# Side-chain swaps in a nanobody against a DUF2325 domain

The surface this nanobody covers is a patch of helix, strand and loop on a DUF2325 domain-containing protein from Bacillota. It offers aromatic rings and aliphatic side chains to pack against, with polar groups and exposed backbone among them.

Target sequence: MSSILIVGGDRLGVIPEKLRAFGYTKVNHISGRKTKMVKKQIPYETNSILILTDYVNHNMLYSIKKQAANQKIPVYFAKRSWAYIEQSLKA

Starting nanobody: QVQLQESGGGLVQAGGSLRLSCAASGSTSSIIRIGWYRQAPGKQRELVAVIIARAINYADSVKGRFTISRDNAKNTVYLQMDSLRPEDTAVYYCNAKASGSGIDEYWGQGTQVTVSS

Residues are numbered sequentially along each chain, without an antibody numbering scheme. Nothing here is measured: the structures are predicted, and each effect comes from comparing modelled interfaces. Each mutant is built on the best design so far and judged against it.

## p.Lys97Thr

The binder's Lys97, in CDR3, packs against target Phe22 and hydrogen-bonds to the backbone of Ala21. With threonine here, predicted affinity falls sharply, and the swap is dropped. The model finds no reliable placement for the nanobody. A short, branched side chain probably cannot reach across the ring as lysine's long one does.

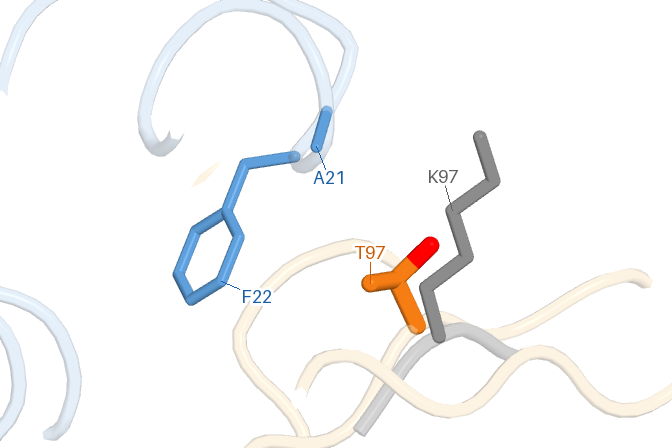
p.Lys97Thr beside target Ala21 and Phe22, with the old side chain in gray, the new one in orange and target residues in blue. Here and below, any dashes link polar atoms that lie close in one sampled model; the text counts only contacts that most of the models share.

## p.Ile52Met + p.Lys97Ile

Ile52, in the binder's CDR2, rests on target Gly23 and Tyr24, while Lys97 meets Ala21 and Phe22. This mutant is far less likely to bind, by the model, and is set aside. Its position on the target is uncertain. Losing lysine's reach may be enough to explain that, so methionine cannot be judged separately.

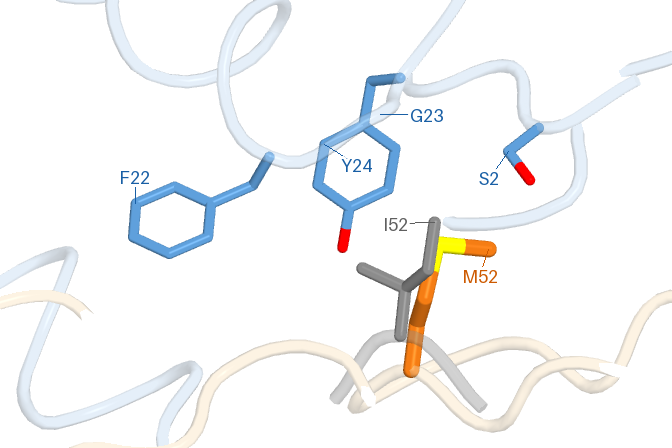
p.Ile52Met, overlaid on the earlier design's pose, near target Ser2, Phe22, Gly23 and Tyr24.

## p.Arg33Trp

In CDR1, the binder's Arg33 only grazes target Phe22 and Gly23. Tryptophan brings a steep fall in predicted affinity, so arginine stays. No convincing complex emerges, perhaps because the rigid double ring is too large for a spot that a flexible arginine can bend away from.

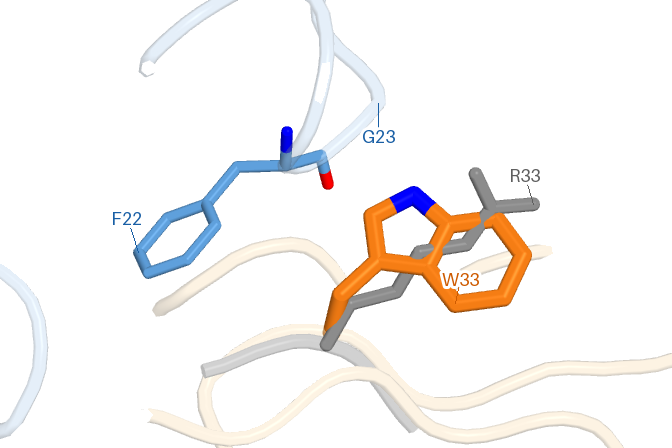
p.Arg33Trp with target Phe22 and Gly23.

## p.Arg54Trp

The binder's Arg54, in CDR2, lies against target Pro74 and Tyr76. It hydrogen-bonds to the backbone of Val75, and its own backbone bonds to Tyr76. By the model, the mutant is much less likely to bind, and it goes no further. The nanobody has no dependable pose. Tryptophan offers packing surface, but presumably cannot replace arginine's flexible reach to backbone oxygens.

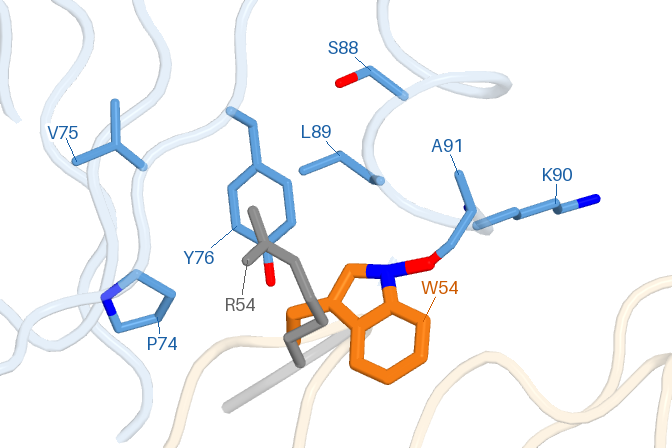
p.Arg54Trp among target Pro74, Val75, Tyr76, Ser88, Leu89, Lys90 and Ala91.

## p.Ser29Glu

Ser29, in the binder's CDR1, makes glancing contact with target Lys90. Predicted affinity is essentially unchanged, and serine is retained. Glutamate also just brushes Lys90, although the binder's Ile32 picks up packing on Leu89. The opposite charges may be too far apart or too exposed to water to help.

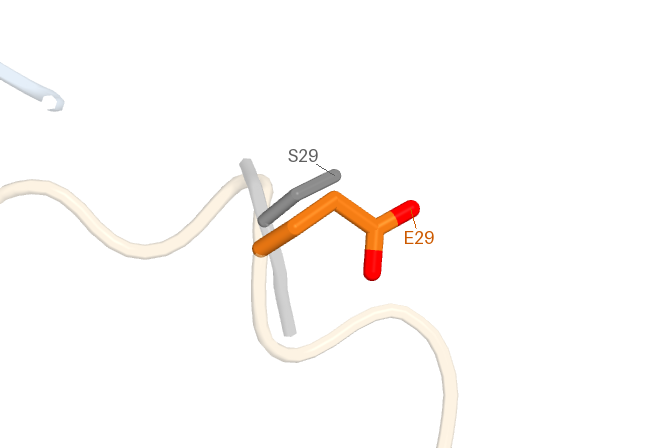
p.Ser29Glu, with no target residue close enough to be drawn.

## p.Arg33Phe

This swap again replaces the binder's Arg33, with its faint contact to target Phe22 and Gly23. Predicted affinity rises, and the mutant becomes the best design so far.

Phe33 packs on Gly23, and the binder's Ile32 gains contact with target Leu89. Glycine has no side chain, so a flat ring can lie close to its backbone. A single ring plausibly fits where tryptophan's pair does not. The gain comes despite lost hydrogen bonds from binder Asn57 to target Ser2, Lys97 to the Ala21 backbone, and Ser99 to Glu86, which suggests that fit matters more here than those bonds.

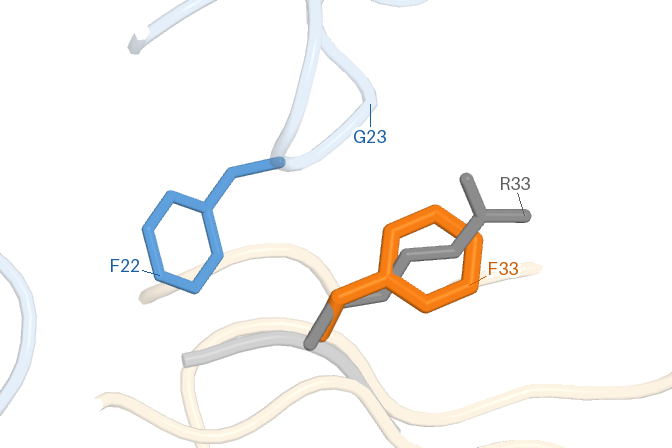
p.Arg33Phe with target Phe22 and Gly23.

## p.Ile32Val

The binder's Ile32, in CDR1, now packs against target Phe22, Leu89 and Lys90. Shortening it to valine leaves the nanobody far less likely to bind, by the model, so isoleucine remains. The prediction no longer settles on a complex. Valine lacks just one methyl group, but that group may be needed to bridge these separate stretches of the target.

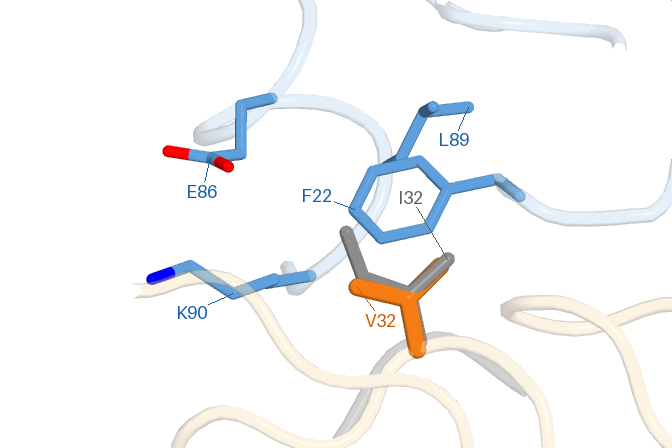
p.Ile32Val amid target Phe22, Glu86, Leu89 and Lys90.

## p.Asn57Tyr

Asn57, in the binder's CDR2, currently packs on target Met1 and hydrogen-bonds to its backbone and to Asn47. Predicted affinity falls a long way with tyrosine, which is discarded. Tyr57 keeps the contacts with Met1 but loses the bond to Asn47. That loss may not be the whole explanation, since a bulky ring could also sit awkwardly in this small polar site.

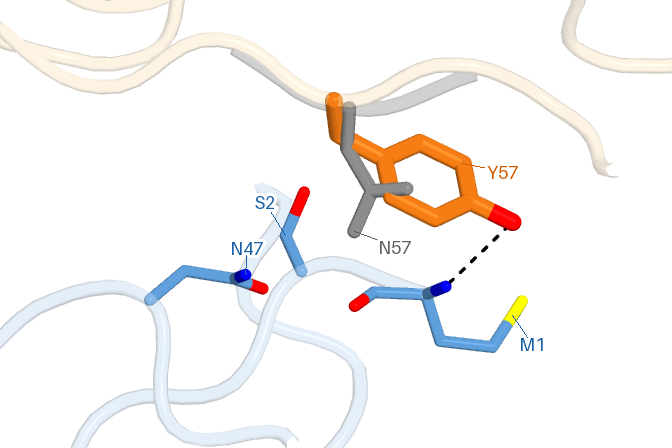
p.Asn57Tyr near target Met1, Ser2 and Asn47.

## p.Ile103Val

The binder's Ile103, in CDR3, sits on target Ala21 and Phe22. The valine mutant is more likely to bind, by the model, and joins Phe33 in the best design so far. Val103 covers the same residues, and the binder's Asn57 regains its hydrogen bond to target Ser2. The local contacts do not explain the gain, though a smaller side chain may let the nanobody settle better. The same trimming can thus have opposite effects at positions 32 and 103.

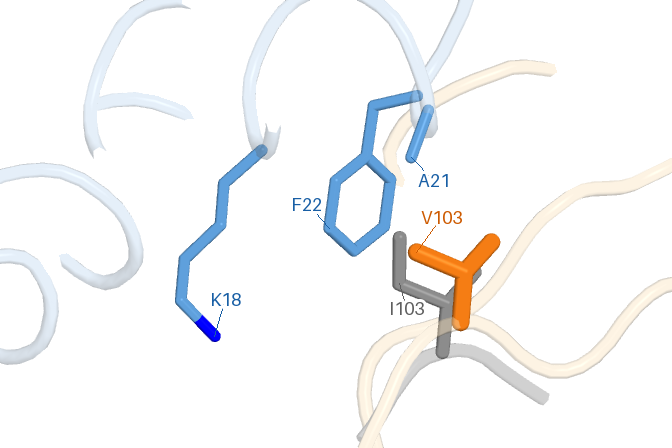
p.Ile103Val beside target Lys18, Ala21 and Phe22.

## p.Ala55Asn

Ala55, in the binder's CDR2, lightly touches target Asn47, Ser48, Pro74 and Tyr76. Asparagine causes a large fall in predicted affinity and is not kept. Yet Asn55 packs on Asn47 and hydrogen-bonds to its backbone, so the contacts alone do not account for the result. Fitting in a larger side chain may disturb the loop.

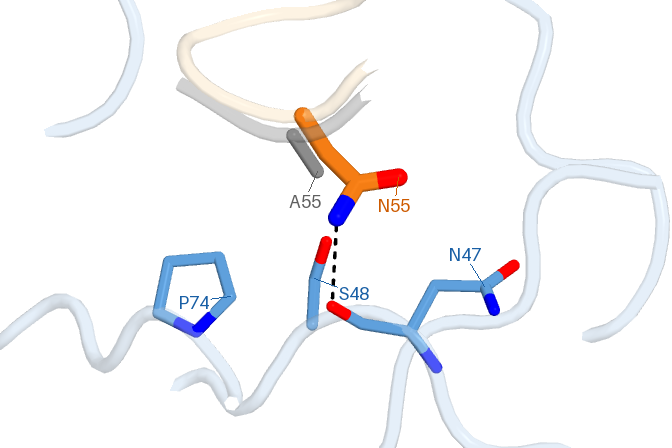
p.Ala55Asn with target Asn47, Ser48 and Pro74.

## p.Lys97Val + p.Ser99His

In the binder's CDR3, Lys97 packs on target Phe22, while Ser99 packs on Glu86 and hydrogen-bonds to Lys90. Together the swaps make binding much less likely, by the model, and both are abandoned. No trustworthy arrangement is found. Valine resembles the other short, branched replacements for Lys97, and histidine may crowd its neighbors, but their effects cannot be separated.

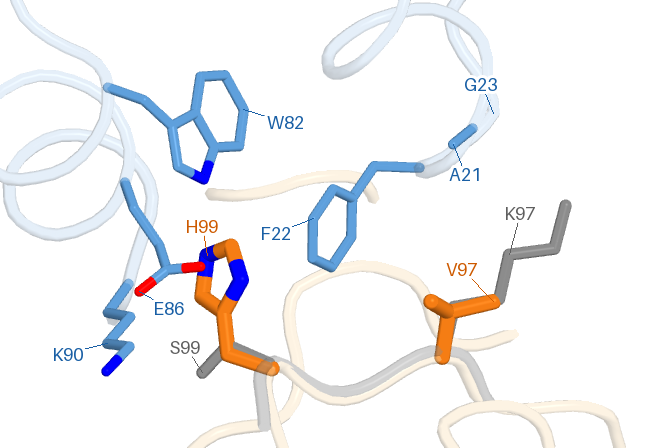
p.Lys97Val + p.Ser99His, overlaid on the earlier design's pose, with target Ala21, Phe22, Gly23, Trp82, Glu86 and Lys90.

## p.Ser30Arg + p.Ala55Pro

The binder's Ser30, in CDR1, skims target Lys90, and Ala55 lies loosely by Asn47, Ser48, Pro74 and Tyr76. Predicted affinity falls heavily, and neither swap is carried forward. The model cannot place this mutant with confidence. Arginine could repel Lys90, proline could distort the CDR2 backbone, or both could happen.

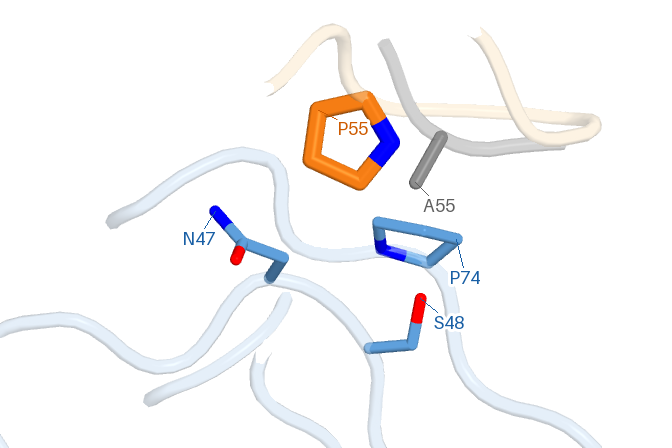
p.Ala55Pro near target Asn47, Ser48 and Pro74.

## p.Phe33Trp + p.Ala55Val

Here the binder's Phe33 covers target Gly23, and Ala55 has its light contacts around Asn47 and Pro74. The model rates the mutant far less likely to bind, so both residues stay as they are. The binding geometry is unresolved. Both swaps add bulk, and tryptophan has already done poorly alone at position 33, so valine's share is unknown.

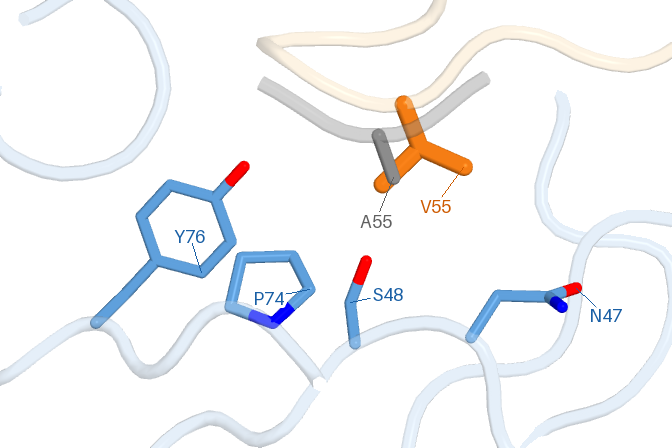
p.Ala55Val with target Asn47, Ser48, Pro74 and Tyr76.

## p.Lys97Val + p.Ala98Tyr

The binder's Lys97 leans on target Phe22, which its CDR3 neighbor Ala98 scarcely reaches. A steep fall in predicted affinity rules out the pair. No credible pose remains to inspect. Losing the long lysine is again a plausible cause, although a large ring at position 98 could add crowding.

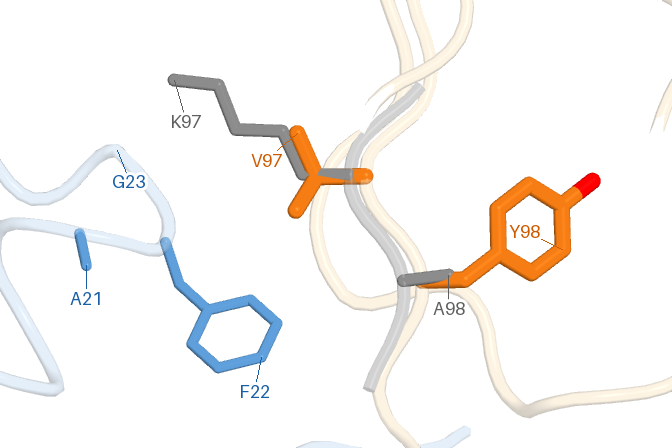
p.Lys97Val + p.Ala98Tyr, overlaid on the earlier design's pose, beside target Ala21, Phe22 and Gly23.

## p.Ile52Val

The binder's Ile52 packs on target Gly23 and Tyr24. With valine, the nanobody is much less likely to bind, by the model, and the swap is rejected. The predicted complex becomes unreliable. The shorter side chain probably leaves a gap over this target loop.

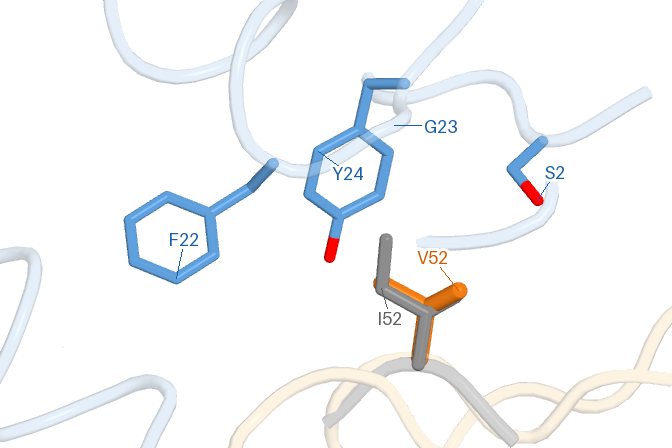
p.Ile52Val near target Ser2, Phe22, Gly23 and Tyr24.

## p.Ile52Leu + p.Asn57Asp

Both swaps lie in the binder's CDR2, where Ile52 covers target Gly23 and Tyr24, and Asn57 hydrogen-bonds to Ser2 and Asn47. Predicted affinity rises, and the pair joins Phe33 and Val103 in the best design so far.

Leu52 packs on the same residues as isoleucine, preserving the volume that valine gives up. Asp57 packs on Met1 and hydrogen-bonds to the backbone of Met1 and Ser2, with no bond to Asn47. Its compact carboxylate may suit the backbone NH groups and any positive charge at the start of the chain. Neither swap is tested alone, so the credit belongs to the pair.

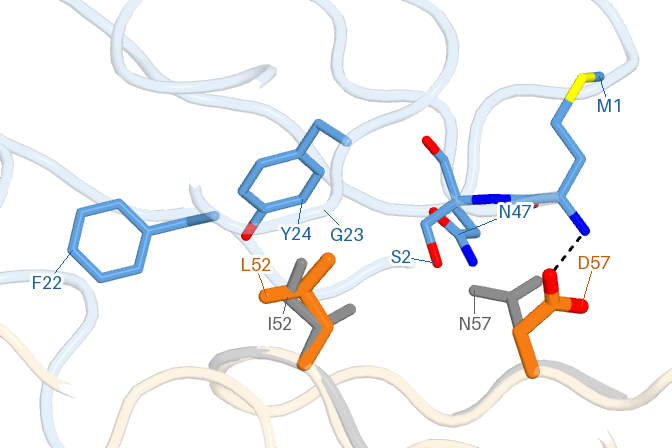
p.Ile52Leu + p.Asn57Asp with target Met1, Ser2, Phe22, Gly23, Tyr24 and Asn47.

## p.Leu52Arg

The binder's Leu52 rests against target Gly23 and Tyr24. Arginine makes binding far less likely, by the model, so leucine is kept. The nanobody loses its well-defined placement, probably because a long, charged side chain fits poorly where a compact hydrophobic one packs.

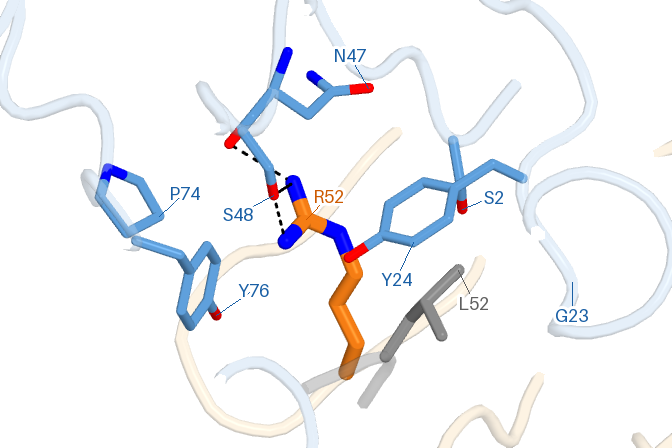
p.Leu52Arg among target Ser2, Gly23, Tyr24, Asn47, Ser48, Pro74 and Tyr76.

## The resulting nanobody

The best design overall carries p.Arg33Phe + p.Ile52Leu + p.Asn57Asp + p.Ile103Val. Its predicted affinity is far above that of the start, and the model is confident in its interface.

Final sequence: QVQLQESGGGLVQAGGSLRLSCAASGSTSSIIFIGWYRQAPGKQRELVAVILARAIDYADSVKGRFTISRDNAKNTVYLQMDSLRPEDTAVYYCNAKASGSGVDEYWGQGTQVTVSS

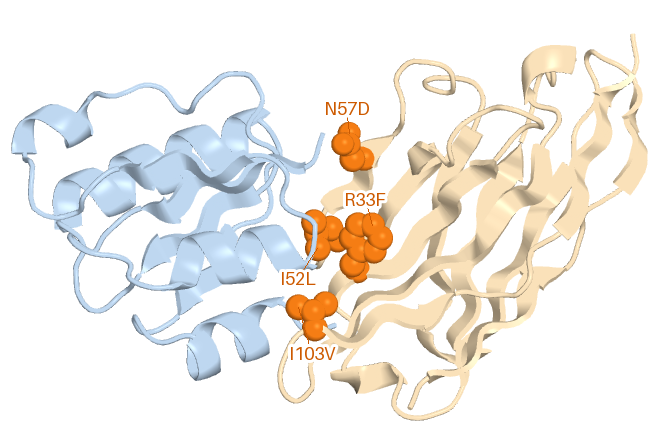
The whole final complex, with the target in pale blue, the binder in pale orange and the side chains that differ from the start as orange spheres.

## What this target wants from a binder

The predictions favor closely fitted packing over target Ala21 to Tyr24. On the binder, that means Ile32 bridging Phe22, Leu89 and Lys90, a single aromatic ring at 33 over Gly23, and a leucine-sized hydrophobic side chain at 52 against Gly23 and Tyr24. CDR3 completes the cover with the long Lys97 on Phe22 and the small Val103 on Ala21 and Phe22.

Around this patch, they favor keeping the binder's Arg54, which now packs on target Tyr76, bonds to it through its own backbone, and hydrogen-bonds to the backbone of Ser88 and Lys90. Position 55 does best as a small alanine against Asn47. Position 57 suits a compact polar residue facing Met1 and Ser2, with aspartate favored in company with Leu52. Binder Ala53 on target Tyr76 and Leu89, and Ser99 on Glu86 and Lys90, also contribute contacts, though neither is tested alone.

The modelled results argue against tryptophan at binder positions 33 and 54, valine at 32 and 52, arginine at 52, tyrosine at 57 and larger side chains at 55. They also disfavor short, branched replacements for Lys97, although only threonine is tested by itself. Throughout, size and fit appear to be a better guide to predicted affinity than the gain or loss of a hydrogen bond.